# Editing a minibinder against ribosomal protein uL22

The target is uL22, a protein of the large ribosomal subunit, here from Actinomycetota. The sequence used may cover only part of the protein.

Target sequence: MRSRKPARPQATAKFVRVSARKARLVADLIRGKSVPEAQAILAFSTRAAAEPVRKVLESAMANADHNAGLDVRELYLTRVTIDEGPTMRRFRPRAQGRASRINKRTCHITIGLGPYGSEAGGRA

The site is mostly helical. One stretch of the target presents Arg21, Lys22, Leu25, Asp28 and Leu29, and another presents Pro36, Glu37, Ala40, Ile41, Ala43 and Phe44. Loops contribute Lys33, Ser45, Thr46 and Arg47. The binder is a 68-residue miniprotein that meets this surface with two helices.

Starting binder sequence: SDELEEDLRELAEDAHPNYTKYMEALKSSPNASEAEMDALYKLFMEVMAMLDQMLEEARRRRRRRRRQ

Computed backbone of the complex, before any changes:
Amino acid sequence: MRSRKPARPQATAKFVRVSARKARLVADLIRGKSVPEAQAILAFSTRAAAEPVRKVLESAMANADHNAGLDVRELYLTRVTIDEGPTMRRFRPRAQGRASRINKRTCHITIGLGPYGSEAGGRA
Amino acid sequence: SDELEEDLRELAEDAHPNYTKYMEALKSSPNASEAEMDALYKLFMEVMAMLDQMLEEARRRRRRRRRQ
């Protein structure tokens, strides 16, 4: 039957080449919205971090549909978190001169979906 | 910081024309309902208010830093 442990419908992208600050602006706009609302909001925001956030949302929707058979249009973004990833520097090993200090900020984006008001998430 | 305020301004500048494009597409749909159009308008107004609030908070934080 379909009594397998329900997968939490979520998705994470790690090492995204966008700073956590920029991703959090977008995350704050969509946290708690329904999936259709979040998709519209992401369409209002064409630059910054909107594209990688949209891709993570689409992955979470696919997980909800494929693994749980849920109607994604009735789900809400119950979890939207942005974690700071490593800052990548381009160095030549053993270099003493400061020829190429380039800081590439990264972040990790997580989106979880669930029915309205389901913030508990099973962390207890 | 100046980068945060610039990012917020860019989001706000993009939101209106993109909303207009989305609304025009919805109005052209044979299934468009007045309720759907009203919901999209309200969502856009909510987003603009959120961006304004974030910008005010960024300015307030910068002013506090300057007093120190």

All structures and binding outcomes here are computational predictions, with no experimental measurement behind them. Each candidate makes one edit to the reference, meaning the best design so far, and is compared with it. The starting binder is the first reference.

## Lysine in place of Met50

What happens when lysine takes the place of the binder's Met50, in helix 2?

Result: The edit is predicted to be neutral, and the reference stays. Methionine rests against the target's Leu29, and so does lysine. The hydrocarbon portion of lysine can probably stand in for methionine while its charged tip stays solvated.

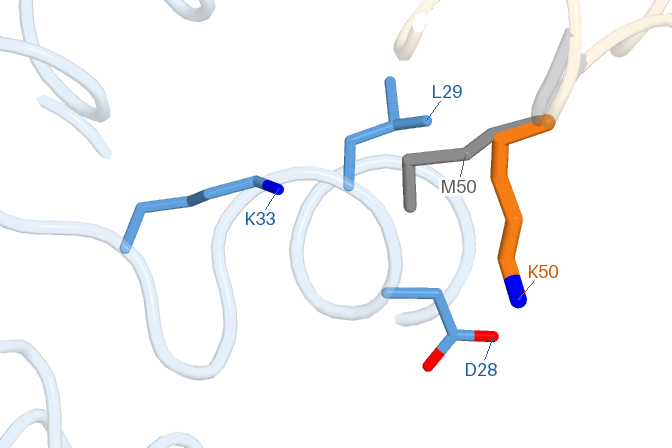
Lysine in place of Met50 near the target's Asp28, Leu29 and Lys33, with the old side chain gray, the new one orange and target residues blue. Dashes in these pictures mark polar contacts in a single prediction; some don't hold up in repeat predictions, and the text doesn't count them.

## Leucine in place of Tyr22

How does the binder fare with leucine instead of Tyr22, in helix 1?

Result: The modelled interaction gets weaker, so tyrosine is kept. Its ring lies over the target's Ala40 and Ala43, whereas leucine touches Ala43 and Phe44 and leaves Ala40. Alanines make a shallow surface, which a shorter, branched side chain may cover less well.

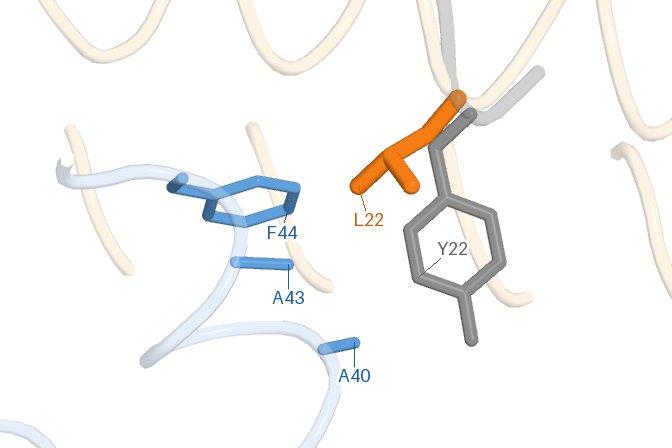
Leucine in place of Tyr22, with the target's Ala40, Ala43 and Phe44.

## Threonine in place of Val47

What follows from putting threonine at the binder's Val47, in helix 2?

Result: This is predicted to be strongly deleterious and is dropped. Valine nestles against the target's Ile41 and Phe44, but the candidate yields no reliable binding arrangement. Threonine has nearly the same shape, with a hydroxyl replacing a methyl, which suggests that this spot tolerates polarity poorly.

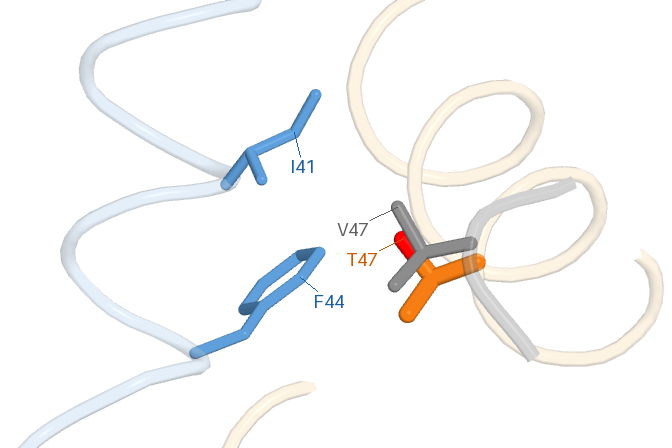
Threonine in place of Val47, overlaid on the reference pose beside the target's Ile41 and Phe44.

## Lysine in place of Leu43

What does lysine do at the binder's Leu43, also in helix 2?

Result: The candidate underperforms badly in silico, and leucine remains. Leucine contacts the target's Glu37 and Ile41. Lysine might seem a natural partner for that glutamate, yet the complex can no longer be modelled with confidence. Losing leucine's compact, nonpolar fit against Ile41 may outweigh any attraction between the charges.

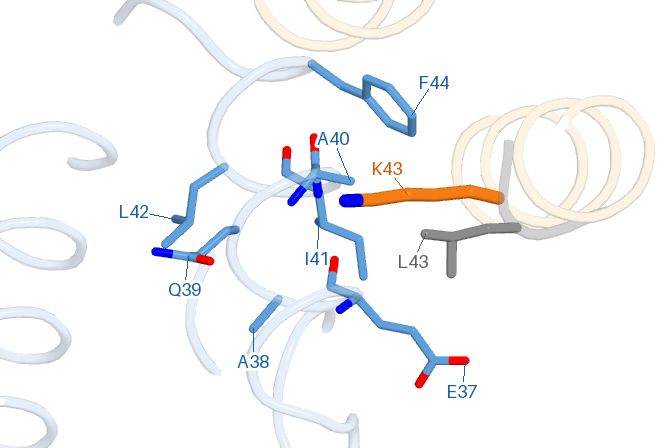
Lysine in place of Leu43, overlaid on the reference pose near the target's Glu37, Ala40, Ile41 and Phe44.

## Tyrosine in place of Leu4

How does tyrosine compare with the binder's Leu4, early in helix 1?

Result: It is predicted to impair binding and is not adopted. Both side chains reach the target's Leu25, but in the candidate the binder's Leu11 loses its own contact with that residue. The bulkier ring may disturb how the helix settles around Leu25.

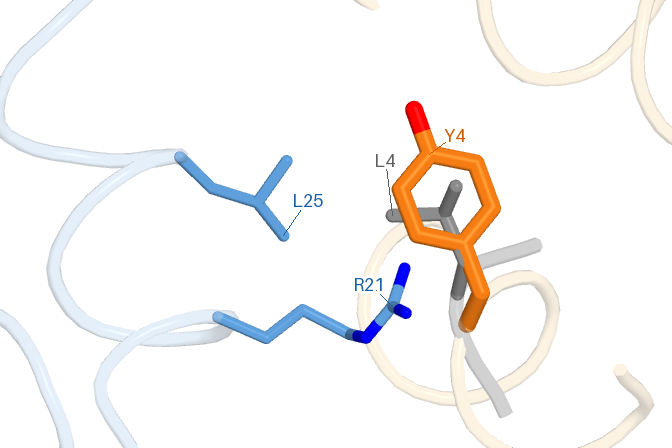
Tyrosine in place of Leu4, with the target's Arg21 and Leu25.

## Glutamine in place of Glu46

What is the effect of changing the binder's Glu46, in helix 2, to glutamine?

Result: The candidate is predicted to bind more weakly, so glutamate stays. Glutamate forms a salt bridge with the target's Lys33, while the uncharged glutamine only grazes it. The separate bridge from the binder's Asp7 to the target's Arg21 also disappears. Charge pairing probably matters here, though the effect may not be purely local.

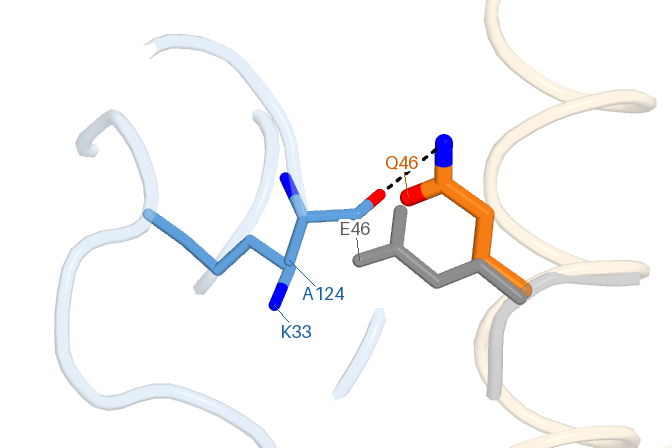
Glutamine in place of Glu46, with the target's Lys33 and Ala124.

## Alanine in place of Val47

What if the binder's Val47 becomes alanine?

Result: Predicted binding is severely impaired, and the edit is discarded. Valine's contacts with the target's Ile41 and Phe44 give way to a complex with no dependable pose. Alanine is nonpolar but probably too small to fill the space. Together with threonine, it suggests that both volume and hydrophobicity count.

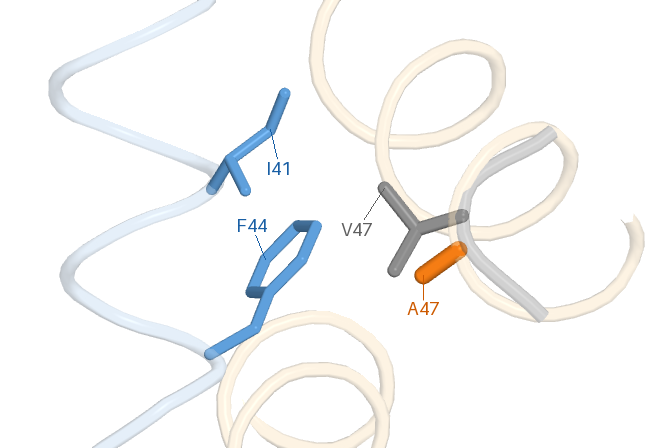
Alanine in place of Val47, overlaid on the reference pose with the target's Ile41 and Phe44.

## Phenylalanine in place of Tyr22

How does the design respond to phenylalanine at the binder's Tyr22?

Result: It underperforms in silico, and the reference is unchanged. Unlike tyrosine, which covers the target's Ala40 and Ala43, phenylalanine keeps no consistent contact. The binder's Glu10 gains a backbone hydrogen bond with the target's Arg47, but its Val47 loses touch with the target's Phe44. A ring alone is apparently insufficient. Both replacements lack tyrosine's hydroxyl and full reach, although no hydrogen bond from that hydroxyl to the target is seen.

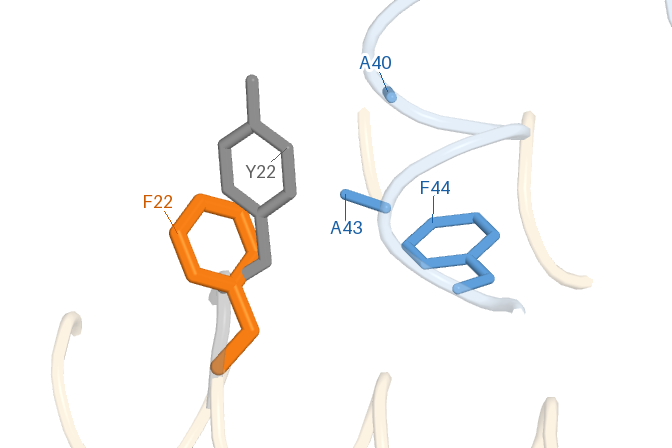
Phenylalanine in place of Tyr22, with the target's Ala40, Ala43 and Phe44.

## Tryptophan in place of Asn18

What comes of placing tryptophan at the binder's Asn18, in helix 1?

Result: A strongly deleterious effect is predicted, so asparagine is retained. It both leans on the target's Phe44 and hydrogen-bonds to that residue's backbone. With tryptophan, no convincing pose emerges. The large ring probably cannot reproduce the bond or fit so close to the target's main chain.

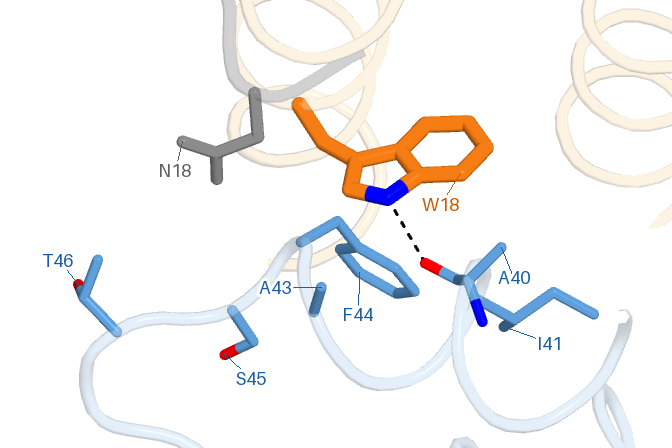
Tryptophan in place of Asn18, near the target's Ala43, Phe44, Ser45 and Thr46.

## Tyrosine in place of Phe44

The binder has a Phe44 of its own, in helix 2. What happens when it becomes tyrosine?

Result: The modelled interaction weakens, and phenylalanine stays. Either ring meets the target's Phe44, and the candidate even adds a contact between the binder's Met54 and the target's Leu25. The contacts do not explain the decline, though a hydroxyl may be costly in these nonpolar surroundings.

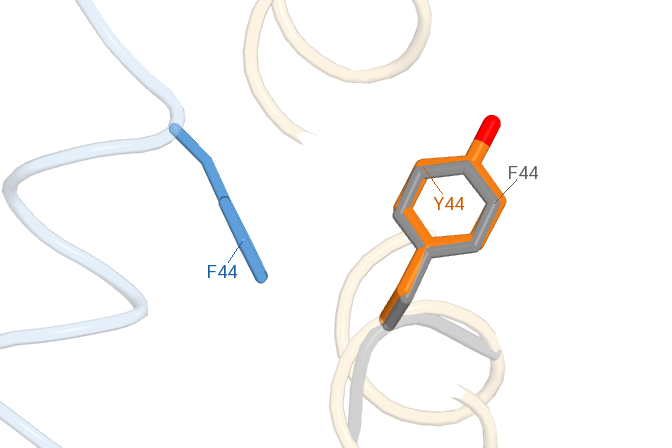
Tyrosine in place of the binder's Phe44, with the target's Phe44.

## Arginine in place of Met54

What does arginine do in place of the binder's Met54, further along helix 2?

Result: Predicted binding is about the same, and the edit is not carried forward. Methionine's packing against the target's Asp28 becomes a salt bridge. Meanwhile, the binder's Glu3 gains packing against the target's Arg21, and its Leu4 loses contact with the target's Leu25. These changes may cancel, or the new bridge may be worth little once competition from water is counted.

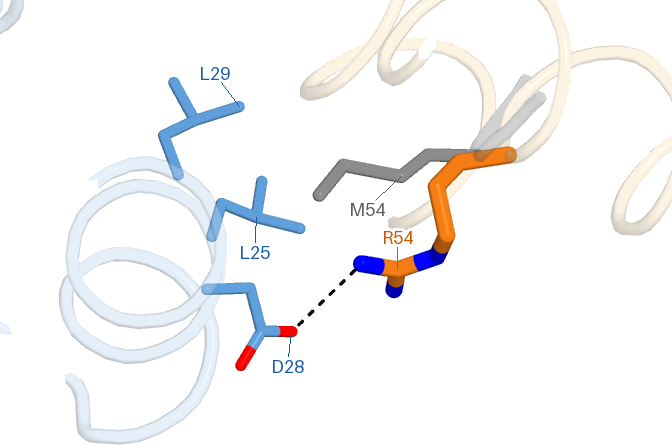
Arginine in place of Met54, with the target's Leu25, Asp28 and Leu29.

## Arginine in place of Val47

How does arginine fare at the binder's Val47?

Result: This candidate is predicted to bind far more weakly and is set aside. No trustworthy pose replaces the one in which valine meets the target's Ile41 and Phe44. Arginine is long and charged, while threonine is polar and alanine small, so all three outcomes fit a snug hydrophobic space.

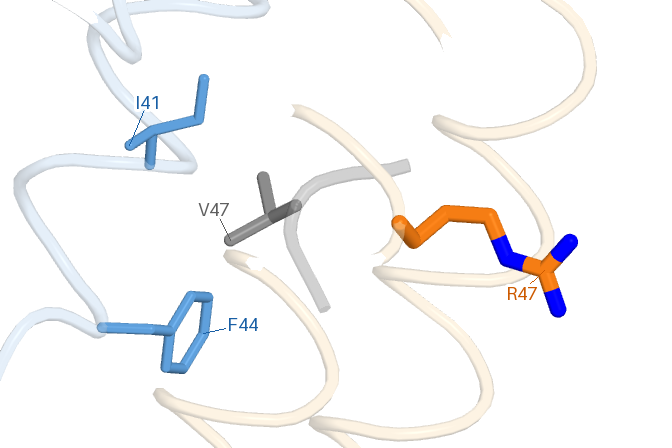
Arginine in place of Val47, with the target's Ile41 and Phe44.

## Proline in place of Glu3

What is the consequence of proline at the binder's Glu3, at the start of helix 1?

Result: The edit is predicted to be beneficial, and this candidate becomes the reference. Glutamate forms a salt bridge with the target's Arg21, which proline scarcely brushes, so the contacts do not account for the gain. Proline is often comfortable in a helix's first turn and may steady it. The binder's Asp7 also remains available to pair with Arg21.

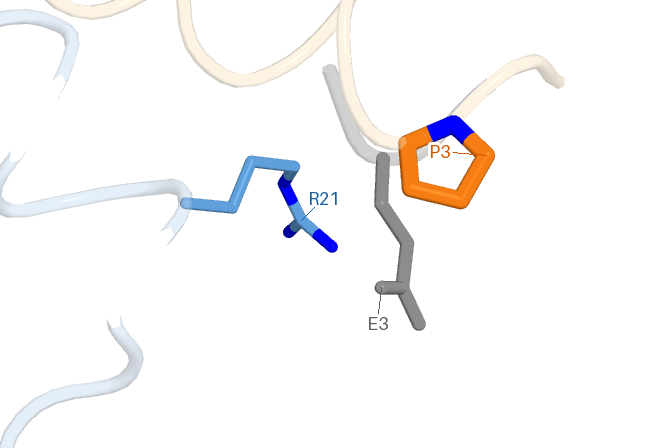
Proline in place of Glu3, with the target's Arg21.

## Methionine in place of Leu43

With Pro3 now present, what happens when the binder's Leu43 becomes methionine?

Result: The modelled interaction gets much weaker, so leucine is kept. Leucine sits against the target's Glu37 and Ile41, whereas the methionine candidate cannot be placed confidently. Hydrophobicity alone seems insufficient. Methionine and lysine are both unbranched and flexible, which points to leucine's shape as important.

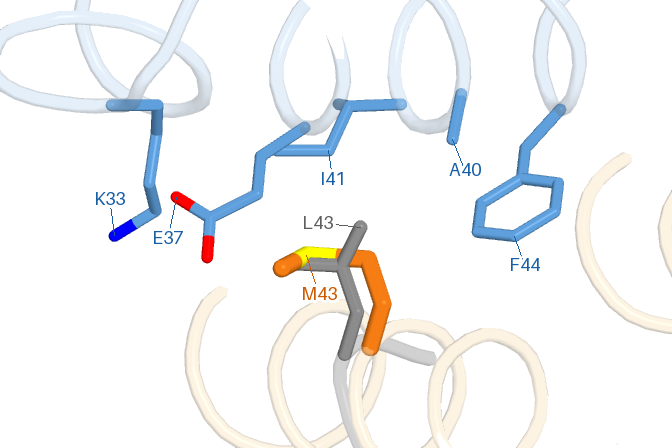
Methionine in place of Leu43, with the target's Glu37, Ala40, Ile41 and Phe44.

## Isoleucine in place of Leu8

How does isoleucine compare with the binder's Leu8, in helix 1?

Result: It outperforms the reference in silico, and Ile8 is carried forward with Pro3. Both isomers contact the target's Leu25, so no new partner explains the difference. Branching closer to the backbone may give a better fit against the same nonpolar surface.

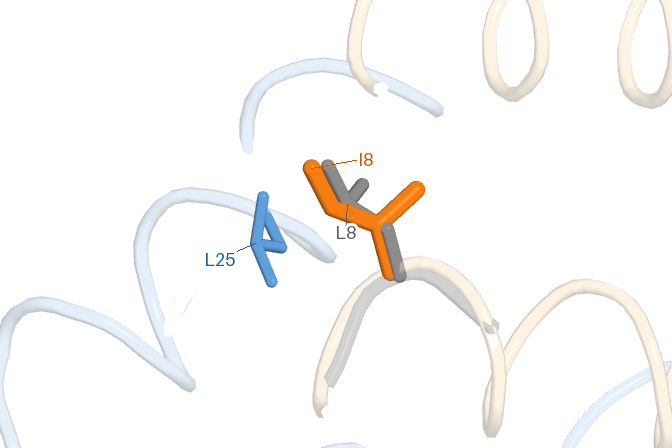
Isoleucine in place of Leu8, with the target's Leu25.

## Alanine in place of Gln53

What follows when the binder's Gln53, in helix 2, is changed to alanine?

Result: The predicted effect is neutral, leaving the reference as it is. Neither residue makes lasting contact with the target. Both suit a helix, so the exchange probably disturbs little.

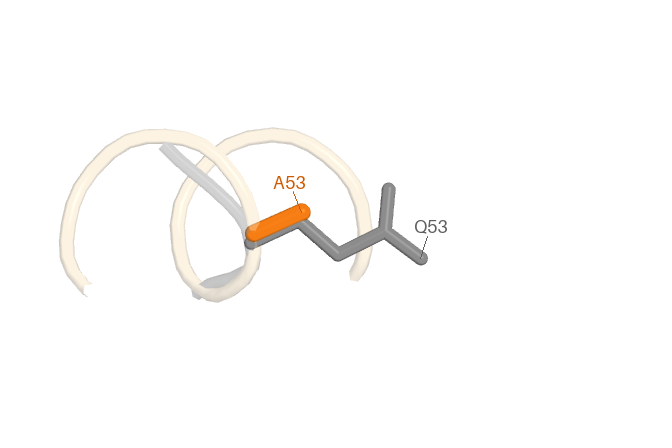
Alanine in place of Gln53, with no target residue near enough to be drawn.

## Tryptophan in place of Ala39

What does tryptophan do at the binder's Ala39, in helix 2?

Result: The candidate is predicted to bind more tightly and becomes the reference, retaining Pro3 and Ile8. Alanine has no sustained contact with the target, but tryptophan spreads across the target's Pro36, Glu37 and Ala40. Its broad ring probably helps by covering surface that the methyl group cannot reach.

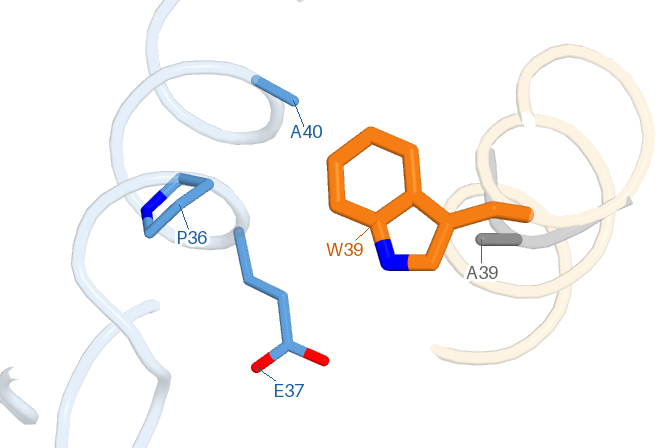
Tryptophan in place of Ala39, with the target's Pro36, Glu37 and Ala40.

## Glutamine in place of Leu43

In this reference, what is the effect of glutamine at the binder's Leu43?

Result: The edit is predicted to impair binding and is not kept. Glutamine retains leucine's contact with the target's Glu37, but trades Ile41 for the target's Ala40 and Phe44. The binder's Tyr22 also loses its hold on Ala40. This again suggests that leucine's fit against Ile41 is hard to replace. The decline is milder than with lysine or methionine, but the references differ, so glutamine is not necessarily the better substitute.

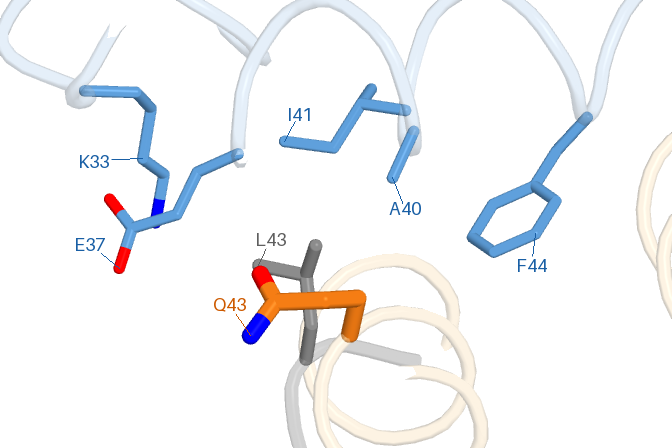
Glutamine in place of Leu43, with the target's Glu37, Ala40, Ile41 and Phe44.

## The resulting design

The best design carries proline in place of Glu3, isoleucine in place of Leu8 and tryptophan in place of Ala39. It far outperforms the starting binder in silico, and its interface is predicted with confidence.

Final binder sequence: SDPLEEDIRELAEDAHPNYTKYMEALKSSPNASEAEMDWLYKLFMEVMAMLDQMLEEARRRRRRRRRQ

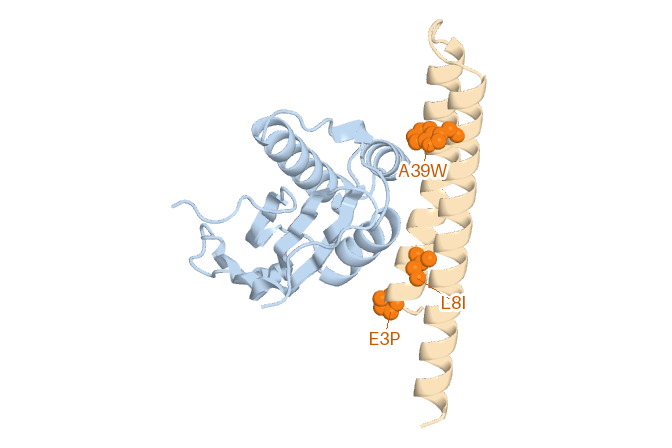
The final complex, with the target pale blue, the binder pale orange and the side chains that differ from the start as orange spheres.

## What this target wants from a binder

The predictions favor a closely fitted nonpolar core against the target's Ile41 and Phe44, with valine at binder position 47, leucine at 43 and phenylalanine at 44. Beside it, they favor the small, hydrogen-bonding Asn18 at the backbone of the target's Phe44, and Tyr22 over the target's Ala40 and Ala43. Tryptophan at binder position 39 extends this coverage to the target's Pro36 and Glu37.

Around the target's Leu25, the models prefer aliphatic side chains, namely the binder's Leu4 and Ile8, accompanied by Leu11. They also favor an acidic residue at binder position 46, facing the target's Lys33. The binder's Asp7 and Asp14 pair with the target's Arg21 and Arg47, respectively, though neither aspartate is tested by an edit. Proline is preferred at binder position 3 despite the lost salt bridge, while positions 50, 53 and 54 tolerate the alternatives tried.

The predictions argue against polarity or a change of size at binder position 47, flexible or polar replacements at 43, large rings at 4 and 18, removing the hydroxyl at 22 and adding one at 44. They favor preserving the fit of the core while covering unused surface at its edge.